Q: A tryptophan sits on a helix in the binding site of this target, a glutathione S-transferase family protein from Gammaproteobacteria. Its partner here is a 67-residue minibinder.

The target: MKLFTFPPAPNPLRVSYFLKYKGLEIETEIIDLKEKQQFNDEYLAINPNATVPALLLDDNTLLTDSIAICTYLERKHPEKPLFGQNDEEYAHVIGWCHKLYVEGFSAVAEVLRNGSEFFADRALPGLTPIKQLPALVERGQTRIGVFWTMLDNHLSAREFVAASSFSQADIDAYAICQFASWVKASIPPECENLRRWYQQVAAILD

The starting binder: SERARQKAEVEELLDEIMAEMRKGTPKEFAFIRLYNLAMAVFNNQNPDDDYDAEIAELKARLAELRR

Predicted starting complex, target first:
């Protein structure tokens, strides 16, 4: 199998931390998104969606979503579980990864993709040109603030985001915190629970 | 222009940081985090920010990680 990725980007980072935590190594090819290599004919022949991460299996099945890649690899490598210890925790991890994507990743993306010249006509991912809406920069910044408060409150009585142990939901939330730096957003000093959690996750992953 | 020079300088730093990430050393994720800070500068359009100071800080952090 072969992983196509761009490690600094938020969705690839979710897979990279999964692999690091599991101690797994997979043949990897970097698709440089800054150089727009995702639109090269060679890569489009493999992944017509022009997205990273993408995992090409030995039977030529292509997995094109971070959560699909992580859940596939979790079933192949169940040691050091990242999707909980039981069915209820599995459900919580999946549900939180979805919530984090909607409320965290997309909030940061809204600021970045509508405010940066680099994303002119690419306000949403994919091949269809989508015009930027400058007003969404302000709304995205508001959404990031709401996200910080929501996650800080959630962590007031919890060590980890979704399960009793470290999980993919913690990786995803940690990746959001790193992605936020692309738009100069960081965890507010008053979010004491989120800051404590961030240090704990950094100690596990870094 | 001054902005064009500054943007080209950050693009060069992004390339240098990417080259360090490609080495796959134990510092790979520290270079990823530095790349994120450099992308903040690259995407920044605020005229009040001191871009030359931000670029100097990025260069200093890169030198520190390379030791």
């Amino acid at each position: 199998m072969k992983l196509f990725t761009f490690p600094p980007a938020p969705n690839p980072l979710r897979v990279s931390y999964f692999l690091k935590y599991k101690g797994l190594e997979i043949e990897t090819e970097i698709i440089d998104l800054k150089e727009k290599q995702q639109f090269n004919d060679e890569y489009l022949a493999i992944n017509p969606n022009a997205t990273v991460p993408a995992l090409l299996l030995d039977d030529n099945t292509l997995l094109t979503d971070s959560i699909a890649i992580c859940t596939y690899l979790e079933r192949k490598h169940p040691e050091k579980p990242l999707f909980g210890q039981n069915d209820e925790e599995y459900a919580h991890v999946i549900g939180w990864c979805h919530k984090l994507y909607v409320e965290g990743f997309s909030a940061v993306a809204e600021v970045l993709r509508n405010g940066s010249e680099f994303f002119a006509d690419r306000a949403l991912p994919g091949l269809t040109p989508i015009k930027q809406l400058p007003a969404l920069v302000e709304r995205g910044q508001t959404r990031i603030g709401v996200f910080w408060t929501m996650l800080d409150n959630h962590l007031s009585a919890r060590e980890f985001v979704a399960a009793s142990s470290f999980s993919q939901a913690d990786i995803d939330a940690y990746a959001i915190c790193q992605f936020a730096s692309w738009v100069k957003a960081s965890i507010p000093p008053e979010c004491e629970n989120l800051r404590r959690w961030y240090q704990q996750v950094a100690a596990i992953l870094d | 222009s001054e902005r064009a020079r500054q943007k080209a300088e950050v693009e060069e730093l992004l390339d240098e940081i990417m080259a360090e990430m490609r080495k796959g050393t134990p510092k790979e994720f520290a270079f990823i985090r530095l790349y994120n800070l450099a992308m903040a500068v690259f995407n920044n359009q605020n005229p009040d920010d001191d871009y030359d100071a931000e670029i100097a800080e990025l260069k200093a952090r890169l030198a520190e990680l390379r030791r």

How is each variant judged?

A: Against the parent sequence, meaning the best design so far. All structures and binding effects here are predicted, not measured.

Q: Is it fair to say that E64R outperforms the parent sequence?

A: No, predicted binding is on par, so the parent stays. Neither glutamate nor arginine at this helix 3 position makes steady contact with the target.

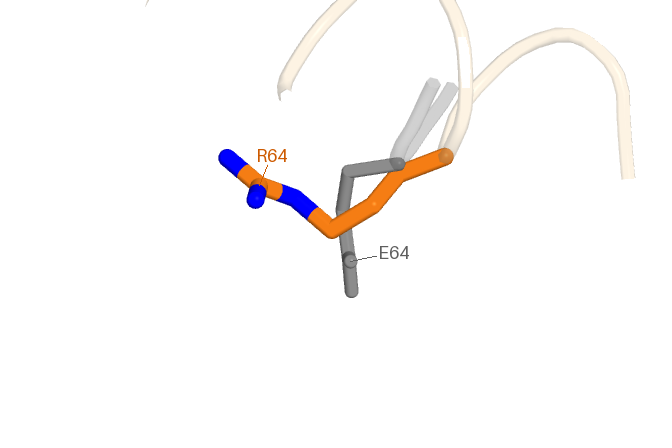
E64R, with the old side chain gray and the new one orange; target residues, blue in other close-ups, are too distant to appear. Only one of the repeated predictions is pictured each time, with dashes for its possible hydrogen bonds; a bond that most other predictions lack is treated as absent in the text.

Q: Does the variant with N36F and A40I hold on more tightly?

A: Seemingly not; its predicted grip loosens greatly. On binder helix 2, Phe36 touches more of the target but loses Asn36's hydrogen bond to that tryptophan, Trp182. Ile40 meets target Ser181, whereas Ala40 rests against Trp182 and Lys184. Either mutation could be responsible.

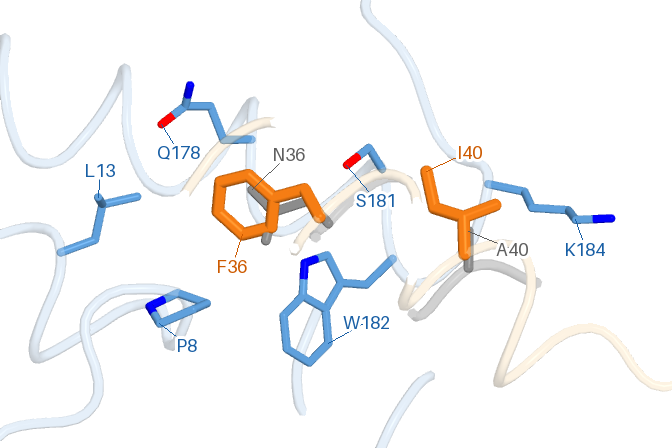
N36F and A40I with target Pro8, Ser181, Trp182 and Lys184.

Q: What would you anticipate from M39Q?

A: A predicted decline. Gln39, on helix 2, still touches target Trp182, but binder Asn43 loses its hydrogen bond to target Ser116. A polar amide probably suits the indole ring less well than methionine does.

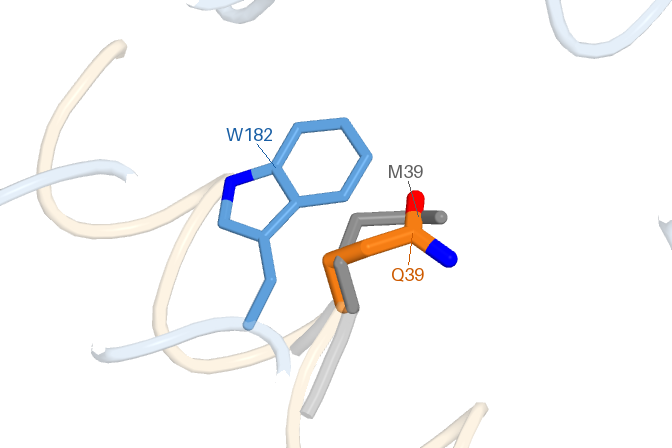
M39Q beside target Trp182.

Q: Do F29Y and Q45M disrupt association?

A: Yes, modelled association weakens. On helix 2, Tyr29 hydrogen-bonds to the backbone of target Ser16 but gives up phenylalanine's contact with Leu13. In the binder's loop, Met45 loses glutamine's bond to the backbone of target Gly115. The two effects cannot be separated.

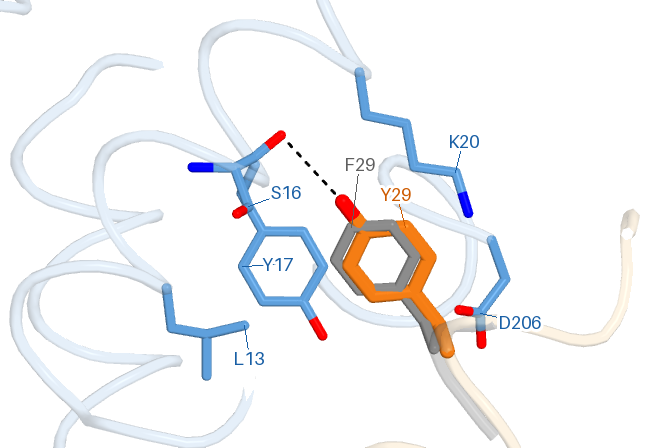
F29Y among target Leu13, Ser16, Tyr17 and Lys20.

Q: Would you say Y35F outperforms the parent sequence?

A: No, computed binding is comparable, and the mutation is not kept. This helix 2 ring still lies against target Phe6 and Pro8 and now reaches Trp182, suggesting the hydroxyl is dispensable.

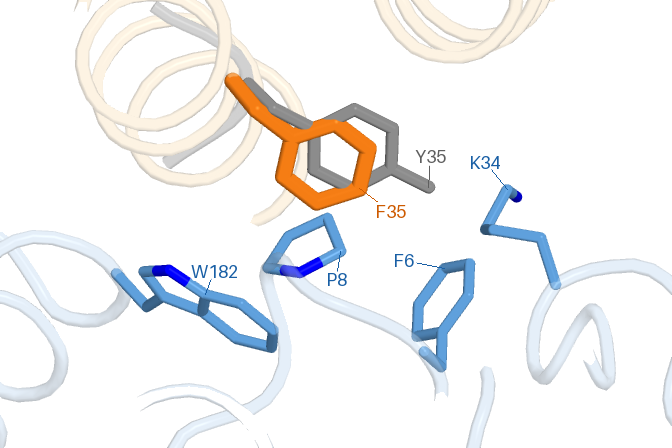
Y35F with target Phe6, Pro8, Lys34 and Trp182.

Q: Does A40K give a tighter hold?

A: Apparently not; the predicted hold weakens. Lys40 trades alanine's contact with target Trp182 for Ser181 and stays beside Lys184. Its length, or a positive charge near another lysine, may be unwelcome.

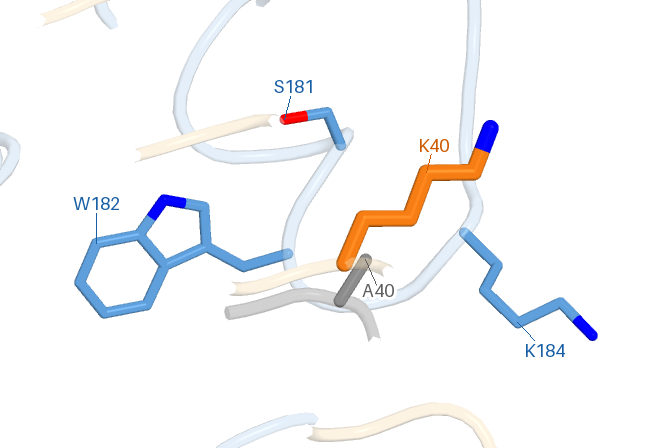
A40K with target Ser181, Trp182 and Lys184.

Q: What should I expect from F29Y with A40I?

A: A large predicted decline. Tyr29 bonds to the backbone of target Ser16, this time keeping Leu13. Ile40 shifts from target Lys184 to Ser181, and binder Met39 loses touch with Trp182. Both variants containing Ile40 fare very poorly, which suggests crowding, though neither isolates it.

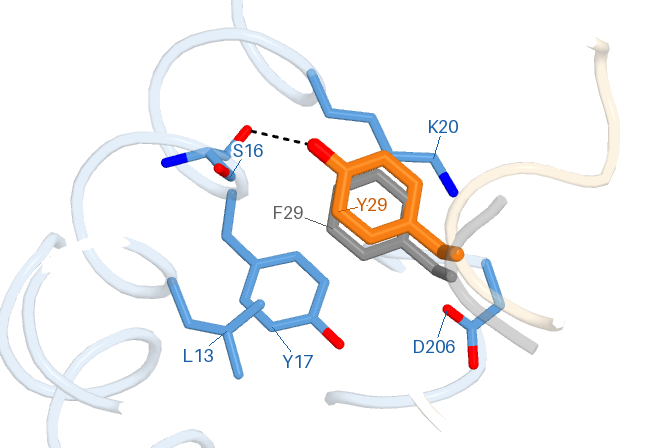
F29Y with target Leu13, Ser16, Tyr17 and Lys20.

Q: Is association disrupted by A40M with N43W?

A: Yes, it is predicted to weaken. At the end of helix 2, Trp43 gains target Phe118, Phe119 and Trp182 but lacks asparagine's hydrogen bond to Ser116. Met40 keeps target Lys184 and loses Trp182. The added aromatic contact apparently does not offset the pair's costs.

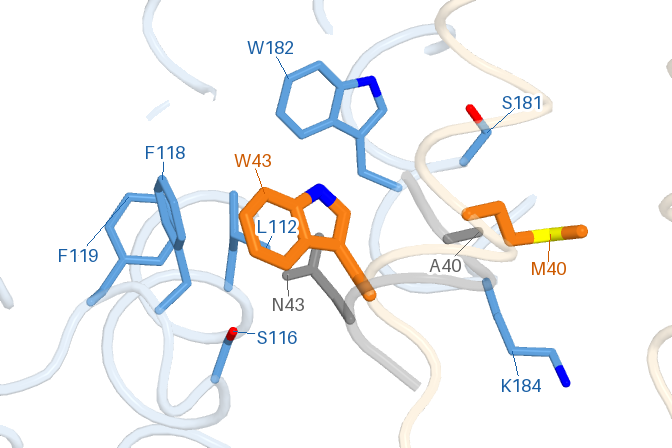
N43W and A40M with target Ser116, Phe118, Phe119, Trp182 and Lys184.

Q: Does F29L with E54D outperform the parent sequence?

A: No, it is predicted to underperform. Leu29 keeps target Tyr17 and Lys20 but no longer reaches Leu13 or Ser16. On helix 3, Asp54 preserves the salt bridge to target Lys184, so the missing ring is the likelier cause.

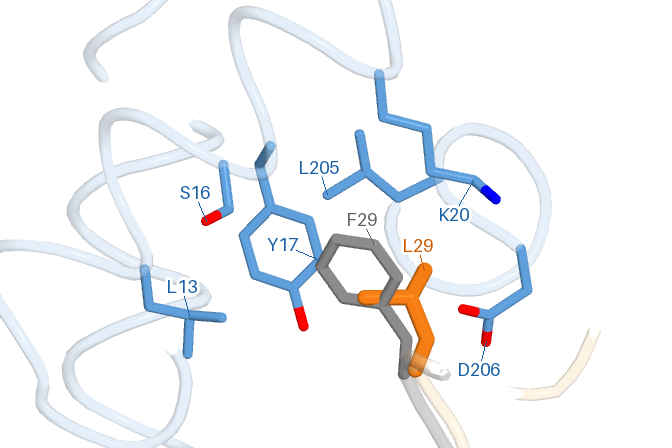
F29L among target Leu13, Ser16, Tyr17 and Lys20.

Q: Does D15W tighten the grip?

A: Seemingly not; the modelled grip stays similar. Trp15, on helix 1, has no steady target contact. Removing aspartate ends both a salt bridge to target Lys34 and a likely repulsion from Glu35, while binder Glu11 pairs with Lys34 instead. These changes may cancel.

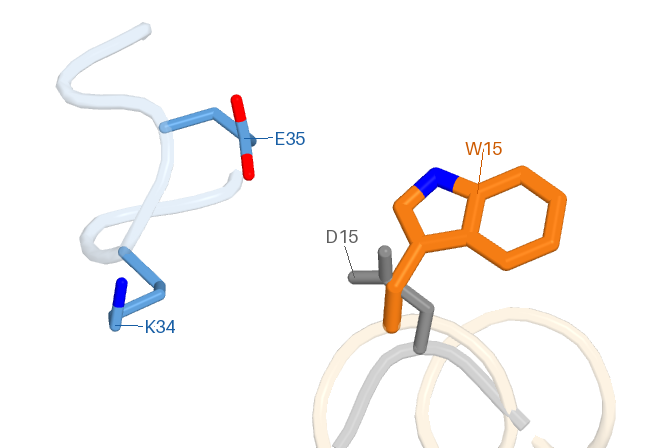
D15W with target Lys34 and Glu35.

Q: What do you anticipate from N44D with D49L?

A: Essentially no change in predicted binding. In the binder's loop, Asp44 gains a salt bridge to target Lys184, while Leu49 loses one and only grazes that lysine. Binder Glu54 loses its bridge too, so the new pairing may compensate.

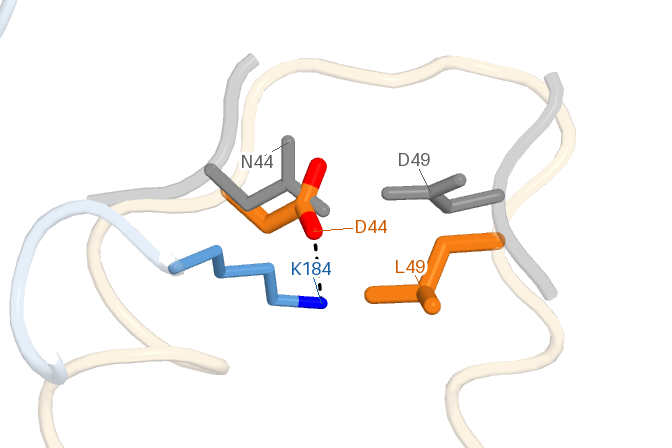
N44D and D49L around target Lys184.

Q: Do Y35E and A40M disturb association?

A: Yes, severely, by prediction. Met40 retains alanine's partners, but Glu35 loses target Phe6, and binder Met21 and Phe29 also shed contacts. A charge probably fits this nonpolar patch poorly, although methionine's bulk may contribute. The parent sequence is still the starting one.

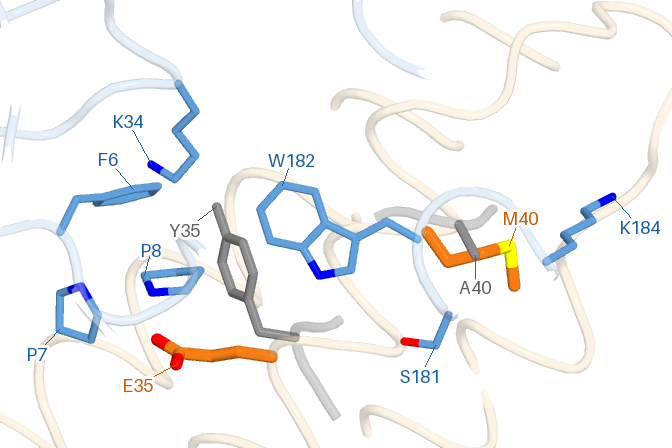
A40M and Y35E with target Phe6, Pro8, Trp182 and Lys184.

Q: Is it fair to say that A40G outperforms the parent sequence?

A: Yes, predicted binding improves, and this becomes the parent. Where alanine rests against target Trp182 and Lys184, Gly40 only brushes them and Ser181. The contacts alone don't explain the gain; perhaps removing the methyl group lets helix 2 settle more comfortably.

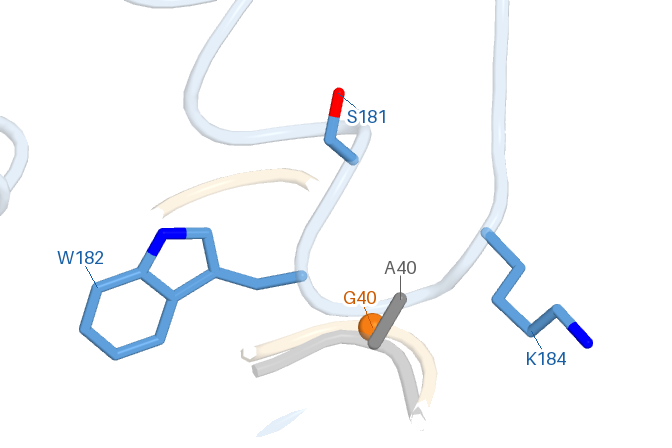
A40G with target Ser181, Trp182 and Lys184.

Q: Does adding F29Y and N43H make it hold on more tightly?

A: Seemingly yes; the predicted hold strengthens, and both enter the parent sequence. His43 keeps asparagine's contact with target Leu112 and hydrogen bond to Ser116 while adding Phe118, Phe119 and Trp182. Tyr29 adds its bond to the backbone of target Ser16. Histidine, both aromatic and polar, is a plausible source of the gain, but no variant isolates it.

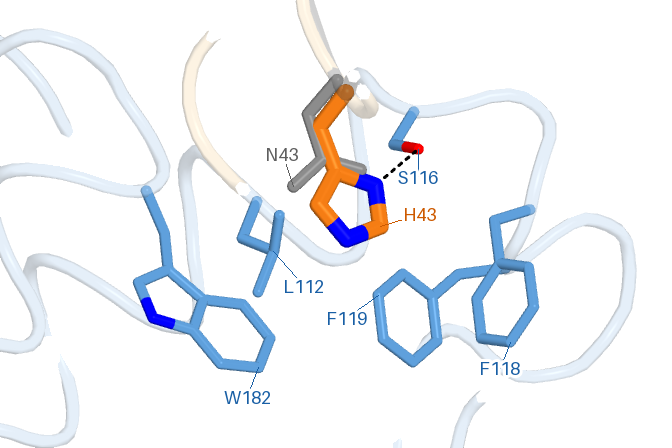
N43H among target Leu112, Ser116, Phe118, Phe119 and Trp182.

Q: What would you expect from M21I with Y29F?

A: A predicted improvement, and both are carried forward. On helix 1, Ile21 touches target Pro7 where methionine touches Pro8, and binder Ile32 picks up Pro8. Phe29 loses the hydrogen bond but still lies against target Ser16, Tyr17 and Lys20. A closer fit around the prolines may help, though the credit cannot be divided.

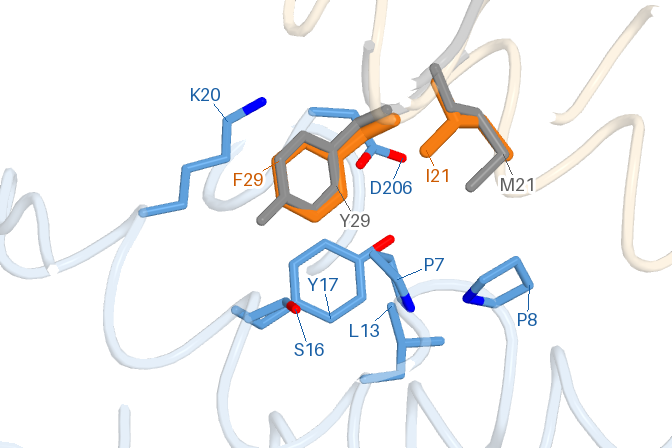
Y29F and M21I with target Pro7, Pro8, Ser16, Tyr17 and Lys20.

Q: Which design is best overall?

A: That last variant, with a confidently modelled interface and far better predicted binding than the start. It carries M21I, A40G and N43H, with position 29 back to phenylalanine.

Its sequence: SERARQKAEVEELLDEIMAEIRKGTPKEFAFIRLYNLAMGVFHNQNPDDDYDAEIAELKARLAELRR

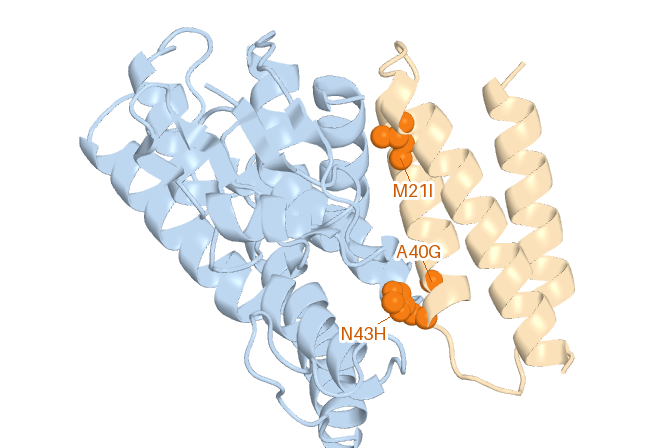
The final complex, target pale blue and binder pale orange, with side chains that differ from the start as orange spheres.

Q: What does this target want from a binder?

A: The predictions favor an interface carried mainly by helix 2. Around target Trp182, they favor nonpolar Met39, hydrogen-bonding Asn36 and glycine at 40. At binder position 43, they favor histidine, which reaches the target's aromatic rings while bonding to Ser116.

Target Phe6, Pro7 and Pro8 appear to suit nonpolar partners: Met18, Ile21, Ile32, and tyrosine or phenylalanine at 35. An aromatic ring at binder position 29 covers the helix around target Tyr17, and acidic binder residues pair with target Lys184, with some freedom in placement.

The predictions argue against glutamine at 39 and lysine at 40. With less certainty, because these mutations come in pairs, they also disfavor isoleucine or methionine at 40, glutamate at 35, phenylalanine at 36 and leucine at 29.